# Side-chain swaps in a minibinder against a Nocardioides response regulator

The target was a response regulator transcription factor from Nocardioides, possibly a single domain of the full protein.

Target sequence: MTCTRVTSIQSRRPPHPGNLTDREHQVVALIARGCSNHEIAGQLYLSINSVKTYIRSAYRKIGVTRRTQAVIWAIAHDVNENGADQATG

Starting minibinder, 91 residues: MSDTIDDAVDWFLNLLQRWLRQGRRRVAIQRLERNKRRVKSPALRAALAAFISGMENGSIAAAREEARRAFRNFERDYDDDDDDDDDDDDD

Backbone model:
Amino acid sequence: MTCTRVTSIQSRRPPHPGNLTDREHQVVALIARGCSNHEIAGQLYLSINSVKTYIRSAYRKIGVTRRTQAVIWAIAHDVNENGADQATG
Amino acid sequence: MSDTIDDAVDWFLNLLQRWLRQGRRRVAIQRLERNKRRVKSPALRAALAAFISGMENGSIAAAREEARRAFRNFERDYDDDDDDDDDDDDD
Repeated sequence: MTCTRVTSIQSRRPPHPGNLTDREHQVVALIARGCSNHEIAGQLYLSINSVKTYIRSAYRKIGVTRRTQAVIWAIAHDVNENGADQATG
Repeated sequence: MSDTIDDAVDWFLNLLQRWLRQGRRRVAIQRLERNKRRVKSPALRAALAAFISGMENGSIAAAREEARRAFRNFERDYDDDDDDDDDDDDD
């Protein structure tokens, strides 16, 4: 770990589309796989209420109200687990 | 983006048609196939298959009704899974 600030200093990661946080992005990626809220909670070690909160926030940021719209949006913006592991450096 | 399932599908079909006009058919199919491999819902897989077929044969509009039906089934299956937790009060 380099001696850096708590936040990313000059992160090599691009910002997530729709200005989603890391958690919101993870949640949307799992929605796009067809995961239920319970499955998302289990995979991310979150409560159901936390998952619902992330979903509401993510939907607001990307301008959707339905799960179908979120799936379509995620595909259109290539939202997935890409970049979880960077081979460079 | 629209509030209805049908309108969301139409929006995406319009996007796919734009990609075809831009010569991005292969990129679009590659993205759809990658997502189809990752999905666990049979209804969502069918919706993606409809889009892929439309991109491959150049007839995206022909996929419209199949995709709409598949996404309606997807949301139905999901709504049953989610319903009993929406009004929970932990506090």

The site spanned helices and loops, mainly from target Ile31 to Glu39 and from Thr65 to Glu81. Target Val71, Ile72, Ile75 and Ala76 formed a nonpolar helical face, with Arg66 and Arg67 at one end and Asp78 and Glu81 at the other.

Each variant was built on the best design so far, called the baseline, and compared with it. All structures and outcomes here were computed, and none was measured in an experiment.

## Variant 1: Trp19Arg and Lys40Ile

With Trp19Arg and Lys40Ile, the design scored far below the start. Binder Trp19 had rested against target Ala76, while binder Lys40 had made a salt bridge to target Glu39 and a backbone-to-backbone hydrogen bond with Arg33. The variant could not be placed reliably on the target, so there were no new contacts to show which swap was responsible. Neither was kept.

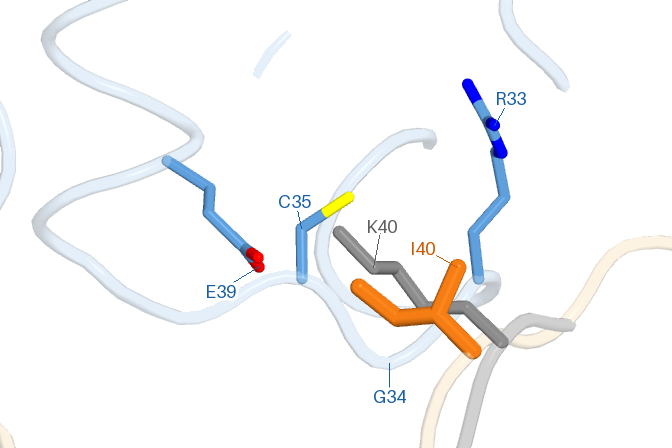
Lys40Ile is shown with the old side chain in gray, the new one in orange, and target Arg33, Gly34, Cys35 and Glu39 in blue. These views use one predicted model apiece and draw its polar contacts as dashes; a bond that most other predictions lack is treated as absent in the text.

## Variant 2: Glu75Ala and Asp85Ala

Glu75Ala and Asp85Ala greatly reduced predicted binding. Binder Glu75 had formed a salt bridge with target Arg66 and hydrogen bonds to both the side chain and backbone of Thr68. Alanine only grazed Thr68, and the binder shifted on the target. Binder position 85 had no lasting contact in either form, which made the missing carboxylate at 75 the likelier cause. The baseline stood.

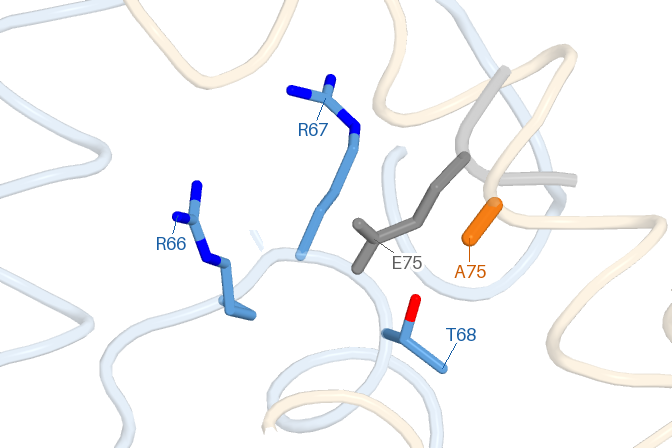
Glu75Ala is shown beside target Arg66, Arg67 and Thr68.

## Variant 3: Ser2Phe and Lys40Leu

The calculation disfavored Ser2Phe with Lys40Leu. Binder Ser2 had made no stable contact, whereas phenylalanine lay against target Val64 and Gln69 and hydrogen-bonded to Gln69 through its backbone. Binder Leu40 kept the backbone bond to target Arg33 but gave up the salt bridge to Glu39. Elsewhere, binder Arg31 and Glu75 lost hydrogen bonds to the backbones of target Ile75 and Thr68, respectively. These losses may have outweighed the added packing, and the pair was dropped.

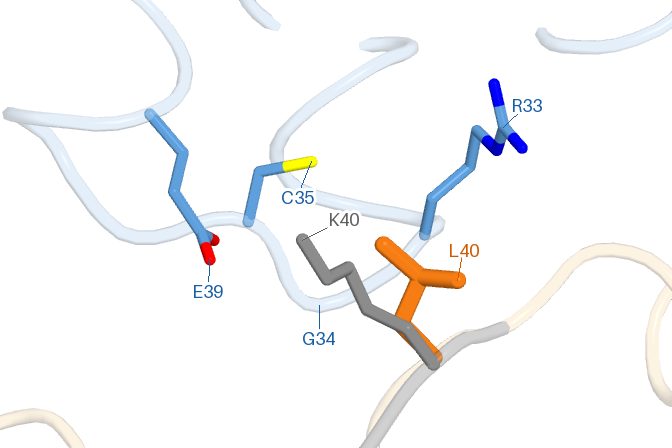
Lys40Leu is shown with target Arg33, Gly34, Cys35 and Glu39.

## Variant 4: Thr4Arg and Val9Trp

Thr4Arg and Val9Trp were predicted to impair binding severely and were discarded. Binder Thr4 had only brushed target Arg66, and binder Val9 had only brushed target Ile72. The new arginine barely reached target Thr65 and Gln69, and the tryptophan found no stable partner. The pose moved, with binder Trp11 leaving target Ile72 and meeting His77. Extra bulk may have changed how the first helix sat.

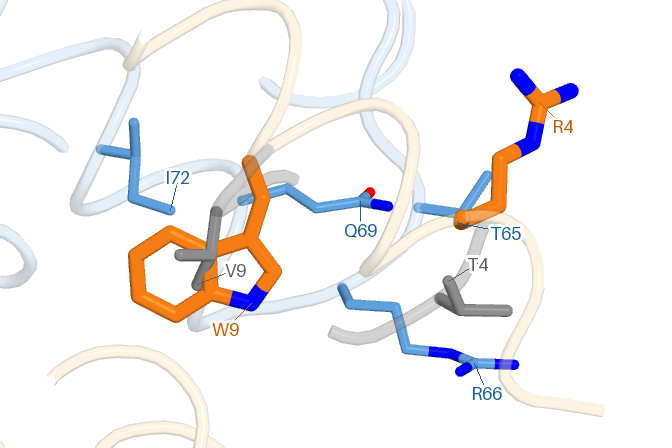
Thr4Arg and Val9Trp appear with target Thr65, Arg66, Gln69 and Ile72.

## Variant 5: Trp11Ile and Phe12Leu

Predicted binding was much weaker with Trp11Ile and Phe12Leu. Both binder rings had covered target Ile72 and Ala76, and Phe12 had also reached target Ile75. Binder Ile11 fell out of contact, and Leu12 retained only target Ile72. The replacements were still hydrophobic, which suggested that this face needed the breadth of an aromatic ring at one or both positions. The starting design remained the baseline.

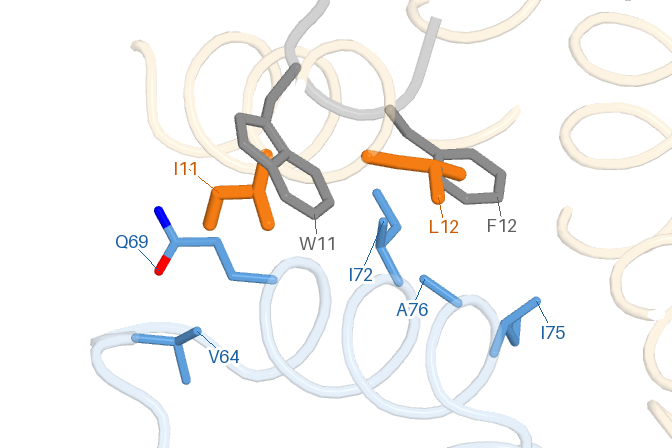
Trp11Ile and Phe12Leu are drawn with target Val64, Gln69, Ile72, Ile75 and Ala76.

## Variant 6: Val27Ala and Tyr78His

Val27Ala and Tyr78His improved predicted binding. Binder Tyr78 had lain against target Ser36 and Arg67 and hydrogen-bonded to Asn37 and Arg67. Histidine stayed against Arg67 and bonded instead to the backbone of target Gly34. Binder Asp81 and Asp82 also gained packing against target Arg67, as did binder Thr4 against target Gln69.

The smaller polar ring may have let the fourth helix settle more closely. Binder position 27 had no lasting target contact, though an indirect contribution could not be excluded. Both swaps entered the baseline.

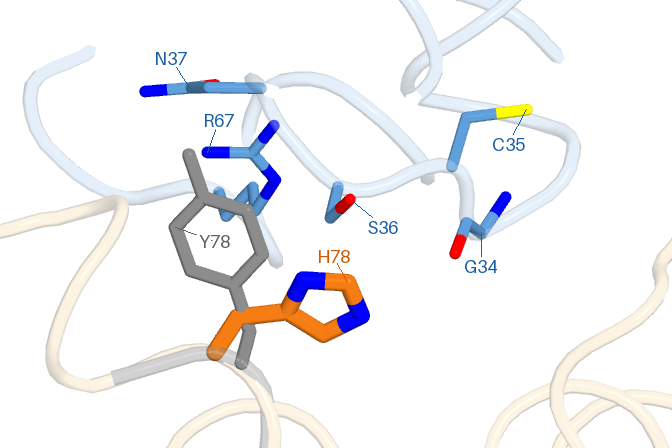
Tyr78His is shown among target Gly34, Cys35, Ser36, Asn37 and Arg67.

## Variant 7: Trp19Arg and Asp85Ala

Combining Trp19Arg with Asp85Ala gave a design that scored below the baseline. Binder Trp19 had lightly touched target Ala76, arginine there made no stable contact, and binder position 85 remained unengaged. The salt bridge to target Asp78 passed from binder Arg34 to Arg31, which lost its packing against target Ile75. A new positive charge may have rearranged these arginines, but the evidence was indirect. Neither swap was retained.

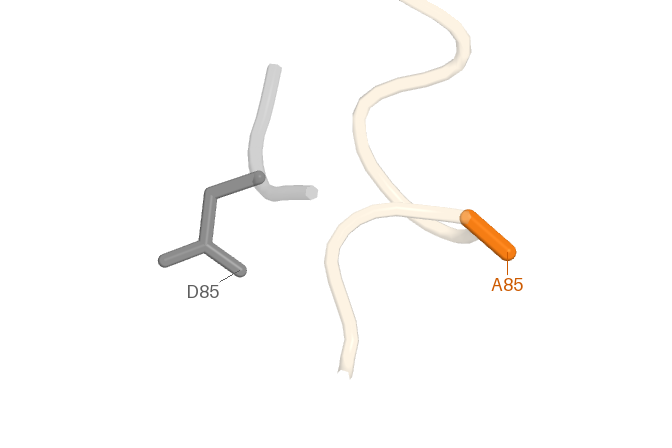
Asp85Ala is shown with the old binder laid onto the new pose and no target residue near enough to draw.

## Variant 8: Arg38Tyr and Phe74Val

Arg38Tyr with Phe74Val was strongly disfavored by the calculation. Although close to the like charge of target Arg33, binder Arg38 had formed a salt bridge with target Glu81 and a hydrogen bond to the Asn80 backbone. Binder Phe74 had leaned on target Arg67 and Val71. No dependable pose emerged, so the cost of losing the charge could not be separated from that of losing the ring at 74. The baseline was kept.

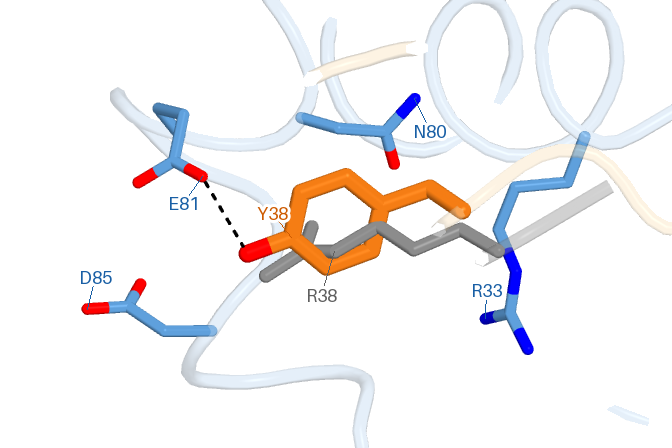
Arg38Tyr appears with target Arg33, Asn80, Glu81 and Asp85.

## Variant 9: Met1Ser and Arg31Ala

Met1Ser and Arg31Ala left predicted binding essentially unchanged. Serine only skimmed target Arg66, where binder Met1 had packed. Binder Arg31 had hydrogen-bonded to the backbones of target Ile75 and Ala76, while alanine simply touched target Val79. Binder Trp19 also reached Val79, and binder Asn35 gained a hydrogen bond to target Asp78. These new contacts may have compensated for a well-connected arginine. The swaps were not carried forward.

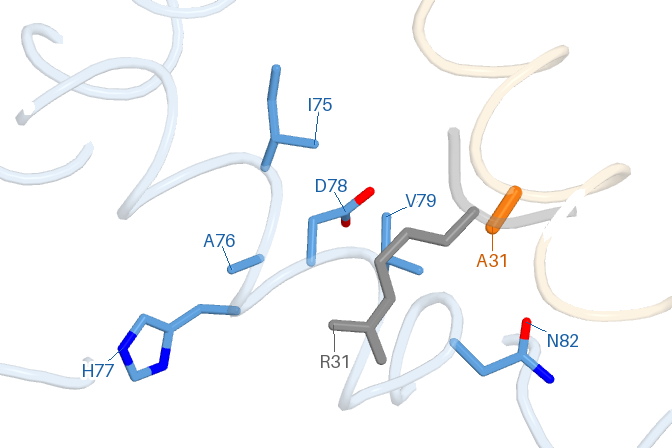
Arg31Ala is drawn with target Ile75, Ala76, His77, Asp78, Val79 and Asn82.

## Variant 10: Ala28Thr and Lys40Ile

The design carrying Ala28Thr and Lys40Ile scored above the baseline and replaced it. Like the lysine, binder Ile40 made a backbone hydrogen bond with target Arg33 and sat against Gly34 and Cys35, but the salt bridge to Glu39 was gone. Binder position 28 had no stable target contact before or after, and binder Leu15 eased away from target Ala76.

The contacts did not explain the gain. A beta-branched residue might have steadied the binder loop, or Thr28 might have acted within the fold. Lys40Ile had also been part of variant 1, so that poor result probably reflected its partner swap or the earlier background.

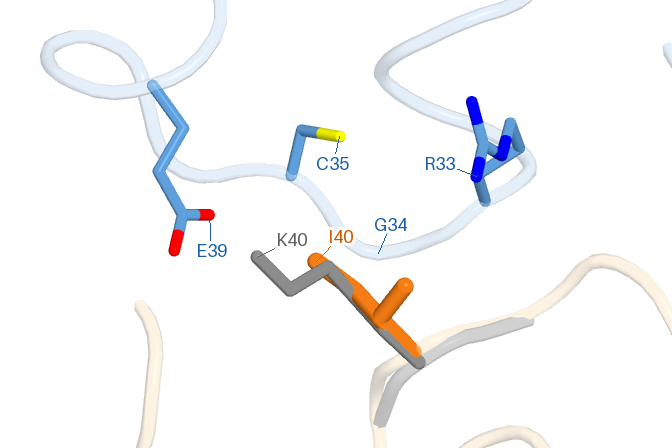
Lys40Ile is shown next to target Arg33, Gly34, Cys35 and Glu39.

## Variant 11: Pro42Ser and Glu75Ser

Pro42Ser and Glu75Ser sharply reduced predicted binding and were set aside. Binder Pro42 had no regular target partner, whereas binder Glu75 had paired with target Arg66 and hydrogen-bonded to the Thr68 side chain and the backbones of Arg67 and Thr68. The variant yielded no trustworthy pose. A short, neutral serine probably could not replace that network, though losing the proline might also have altered the third helix.

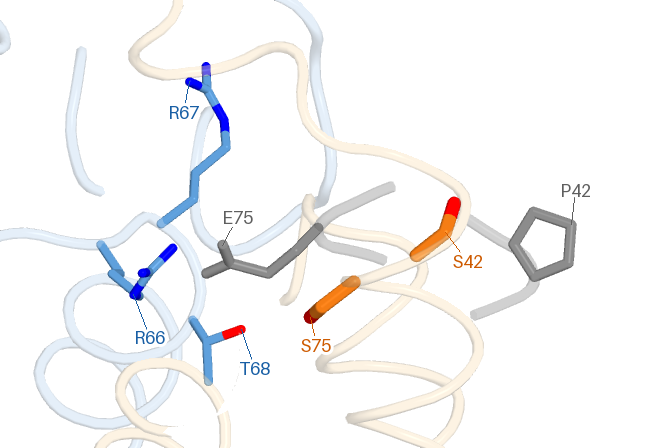
The Glu75Ser and Pro42Ser variant is laid onto the earlier design's pose, with target Arg66, Arg67 and Thr68.

## Variant 12: Leu15Gln and Arg34Gln

With Leu15Gln and Arg34Gln, predicted binding was weaker. Binder Leu15 had only grazed target Ala76, while binder Arg34 had made a salt bridge to target Asp78 and rested against Glu81. Neither glutamine held a target contact. Removing a positive charge beside this acidic patch was a plausible cause, although a polar residue at binder position 15 could also have cost something. The baseline did not change.

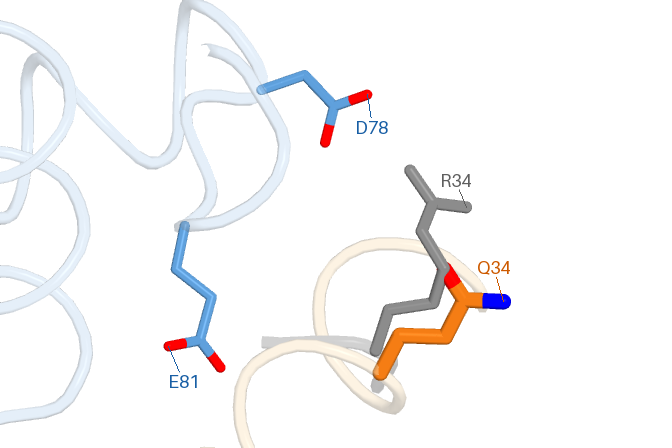
Arg34Gln appears with target Asp78 and Glu81.

## Variant 13: Asn35Ile and Val39Leu

Asn35Ile and Val39Leu together scored far below the baseline and were not kept. Binder Ile35 still touched target Ile75 but lacked the asparagine's hydrogen bond to target Asn80. Binder Leu39 met target Arg33, as valine had. Binder Arg31 lost its packing against target Ile75, while binder Leu15 regained target Ala76. The missing hydrogen bond may have mattered, but these modest changes did not fully explain so large a drop.

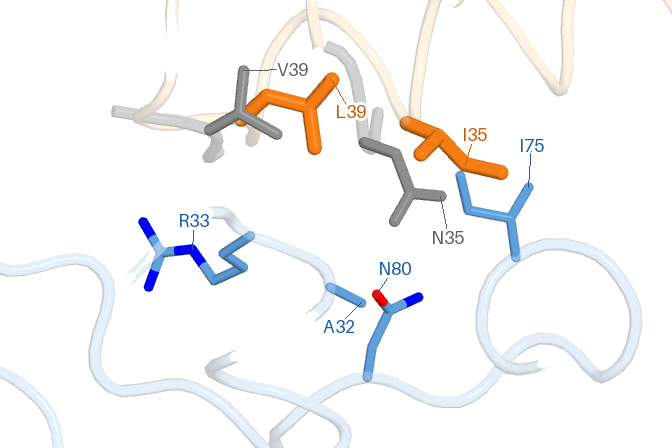
Asn35Ile and Val39Leu are shown with target Ala32, Arg33, Ile75 and Asn80.

## Variant 14: Phe12Leu and Arg31Ile

The calculation heavily disfavored Phe12Leu with Arg31Ile. Binder Phe12 had spanned target Ile72, Ile75 and Ala76, and binder Arg31 had bonded to the backbone of the same target helix. The new complex was too uncertain to interpret. Because alanine at 31 had been tolerated and Phe12Leu had featured in another large loss, the missing ring was the likelier cause, though a branched isoleucine at 31 could have carried its own penalty. Both swaps were dropped.

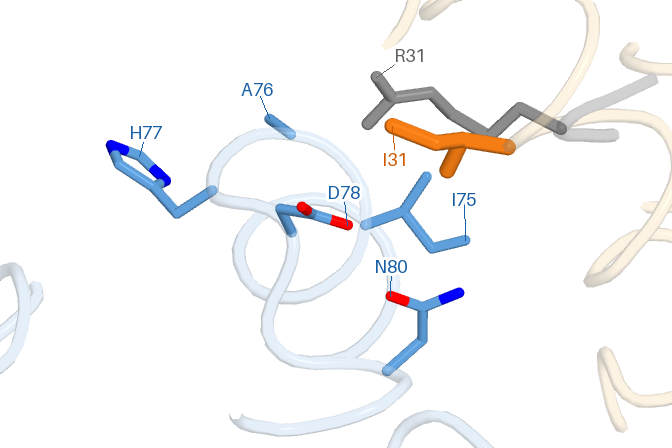
Arg31Ile is drawn beside target Ile75, Ala76, His77, Asp78 and Asn80.

## Variant 15: Glu75Gly and Asp82Ser

Glu75Gly and Asp82Ser were predicted to impair binding greatly. Glycine left only a faint touch on target Thr68 in place of the glutamate's network with Arg66, Arg67 and Thr68. Binder Ser82 lost the aspartate's salt bridge and packing with target Arg67. Removing acidic partners from both target arginines probably drove the loss, and glycine may also have loosened the helix. The baseline stayed in place.

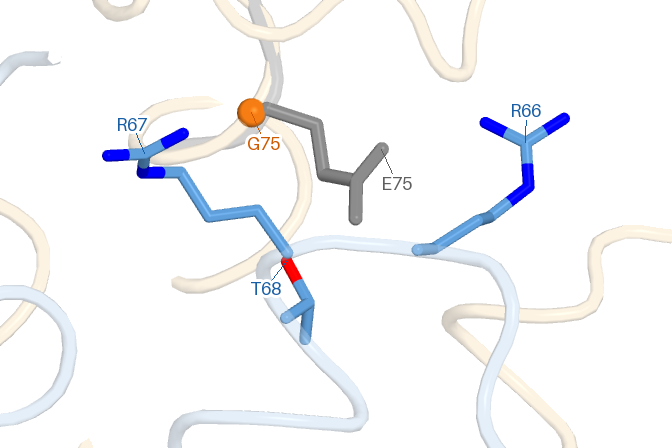
Glu75Gly is shown with target Arg66, Arg67 and Thr68.

## Variant 16: Arg38Asn and Asp81Leu

Predicted binding was reduced by Arg38Asn and Asp81Leu. Binder Asn38 kept a backbone hydrogen bond to target Arg33 but lost the arginine's contact with target Asn80 and its salt bridge to Glu81. Binder Leu81 touched only target Ser36, whereas aspartate had also met Asn37 and Arg67 and bonded to the Asn37 backbone. A new hydrogen bond from binder Asp82 to target Asn37 apparently did not make up the difference, and the pair was rejected.

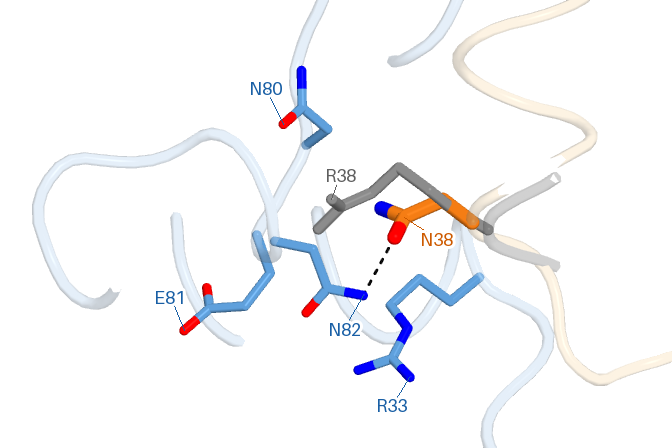
Arg38Asn appears with target Arg33, Asn80, Glu81 and Asn82.

## The final design

The best design was variant 10, which carried Val27Ala, Ala28Thr, Lys40Ile and Tyr78His. It scored far above the start, and its interface was predicted with confidence.

Final sequence: MSDTIDDAVDWFLNLLQRWLRQGRRRATIQRLERNKRRVISPALRAALAAFISGMENGSIAAAREEARRAFRNFERDHDDDDDDDDDDDDD

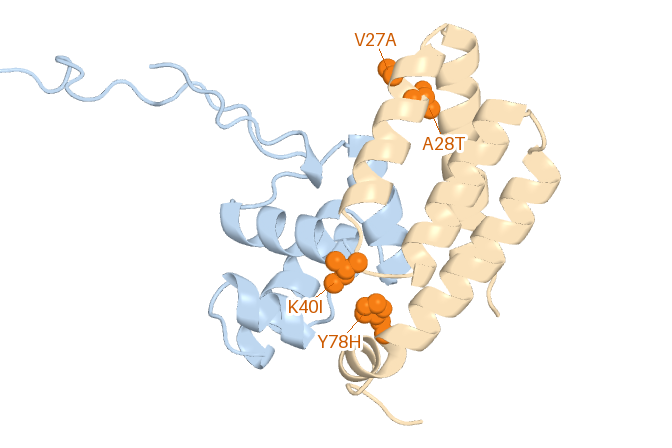
The whole final complex is shown with the target in pale blue, the binder in pale orange, and side chains that differ from the start as orange spheres.

## What this target wanted from a binder

Swaps always came in pairs, so preferences at single positions remained inferences. The predictions most consistently favored glutamate at binder position 75, where it could pair with target Arg66 and hydrogen-bond to Thr68 and the neighboring backbone. Binder Asp82 complemented target Arg67 nearby. Over the target's nonpolar face, from Val71 to Ala76, the favored designs retained aromatic rings at binder positions 11, 12, 19 and 74.

At the acidic end of the site, the predictions favored binder Arg34 and Arg38 opposite target Asp78 and Glu81, with binder Asn35 bonding to target Asn80. Around target Gly34 to Asn37, they favored a compact polar histidine at binder position 78 and aspartate at 81. Binder position 40 could be isoleucine, keeping its backbone bond without a salt bridge, and Arg31 appeared replaceable by alanine.

The predictions argued against shortening binder Glu75, shrinking the aromatic rings, placing arginine at 19, neutralizing Arg34 or Arg38, making position 35 nonpolar, or adding bulk near the start of the first helix.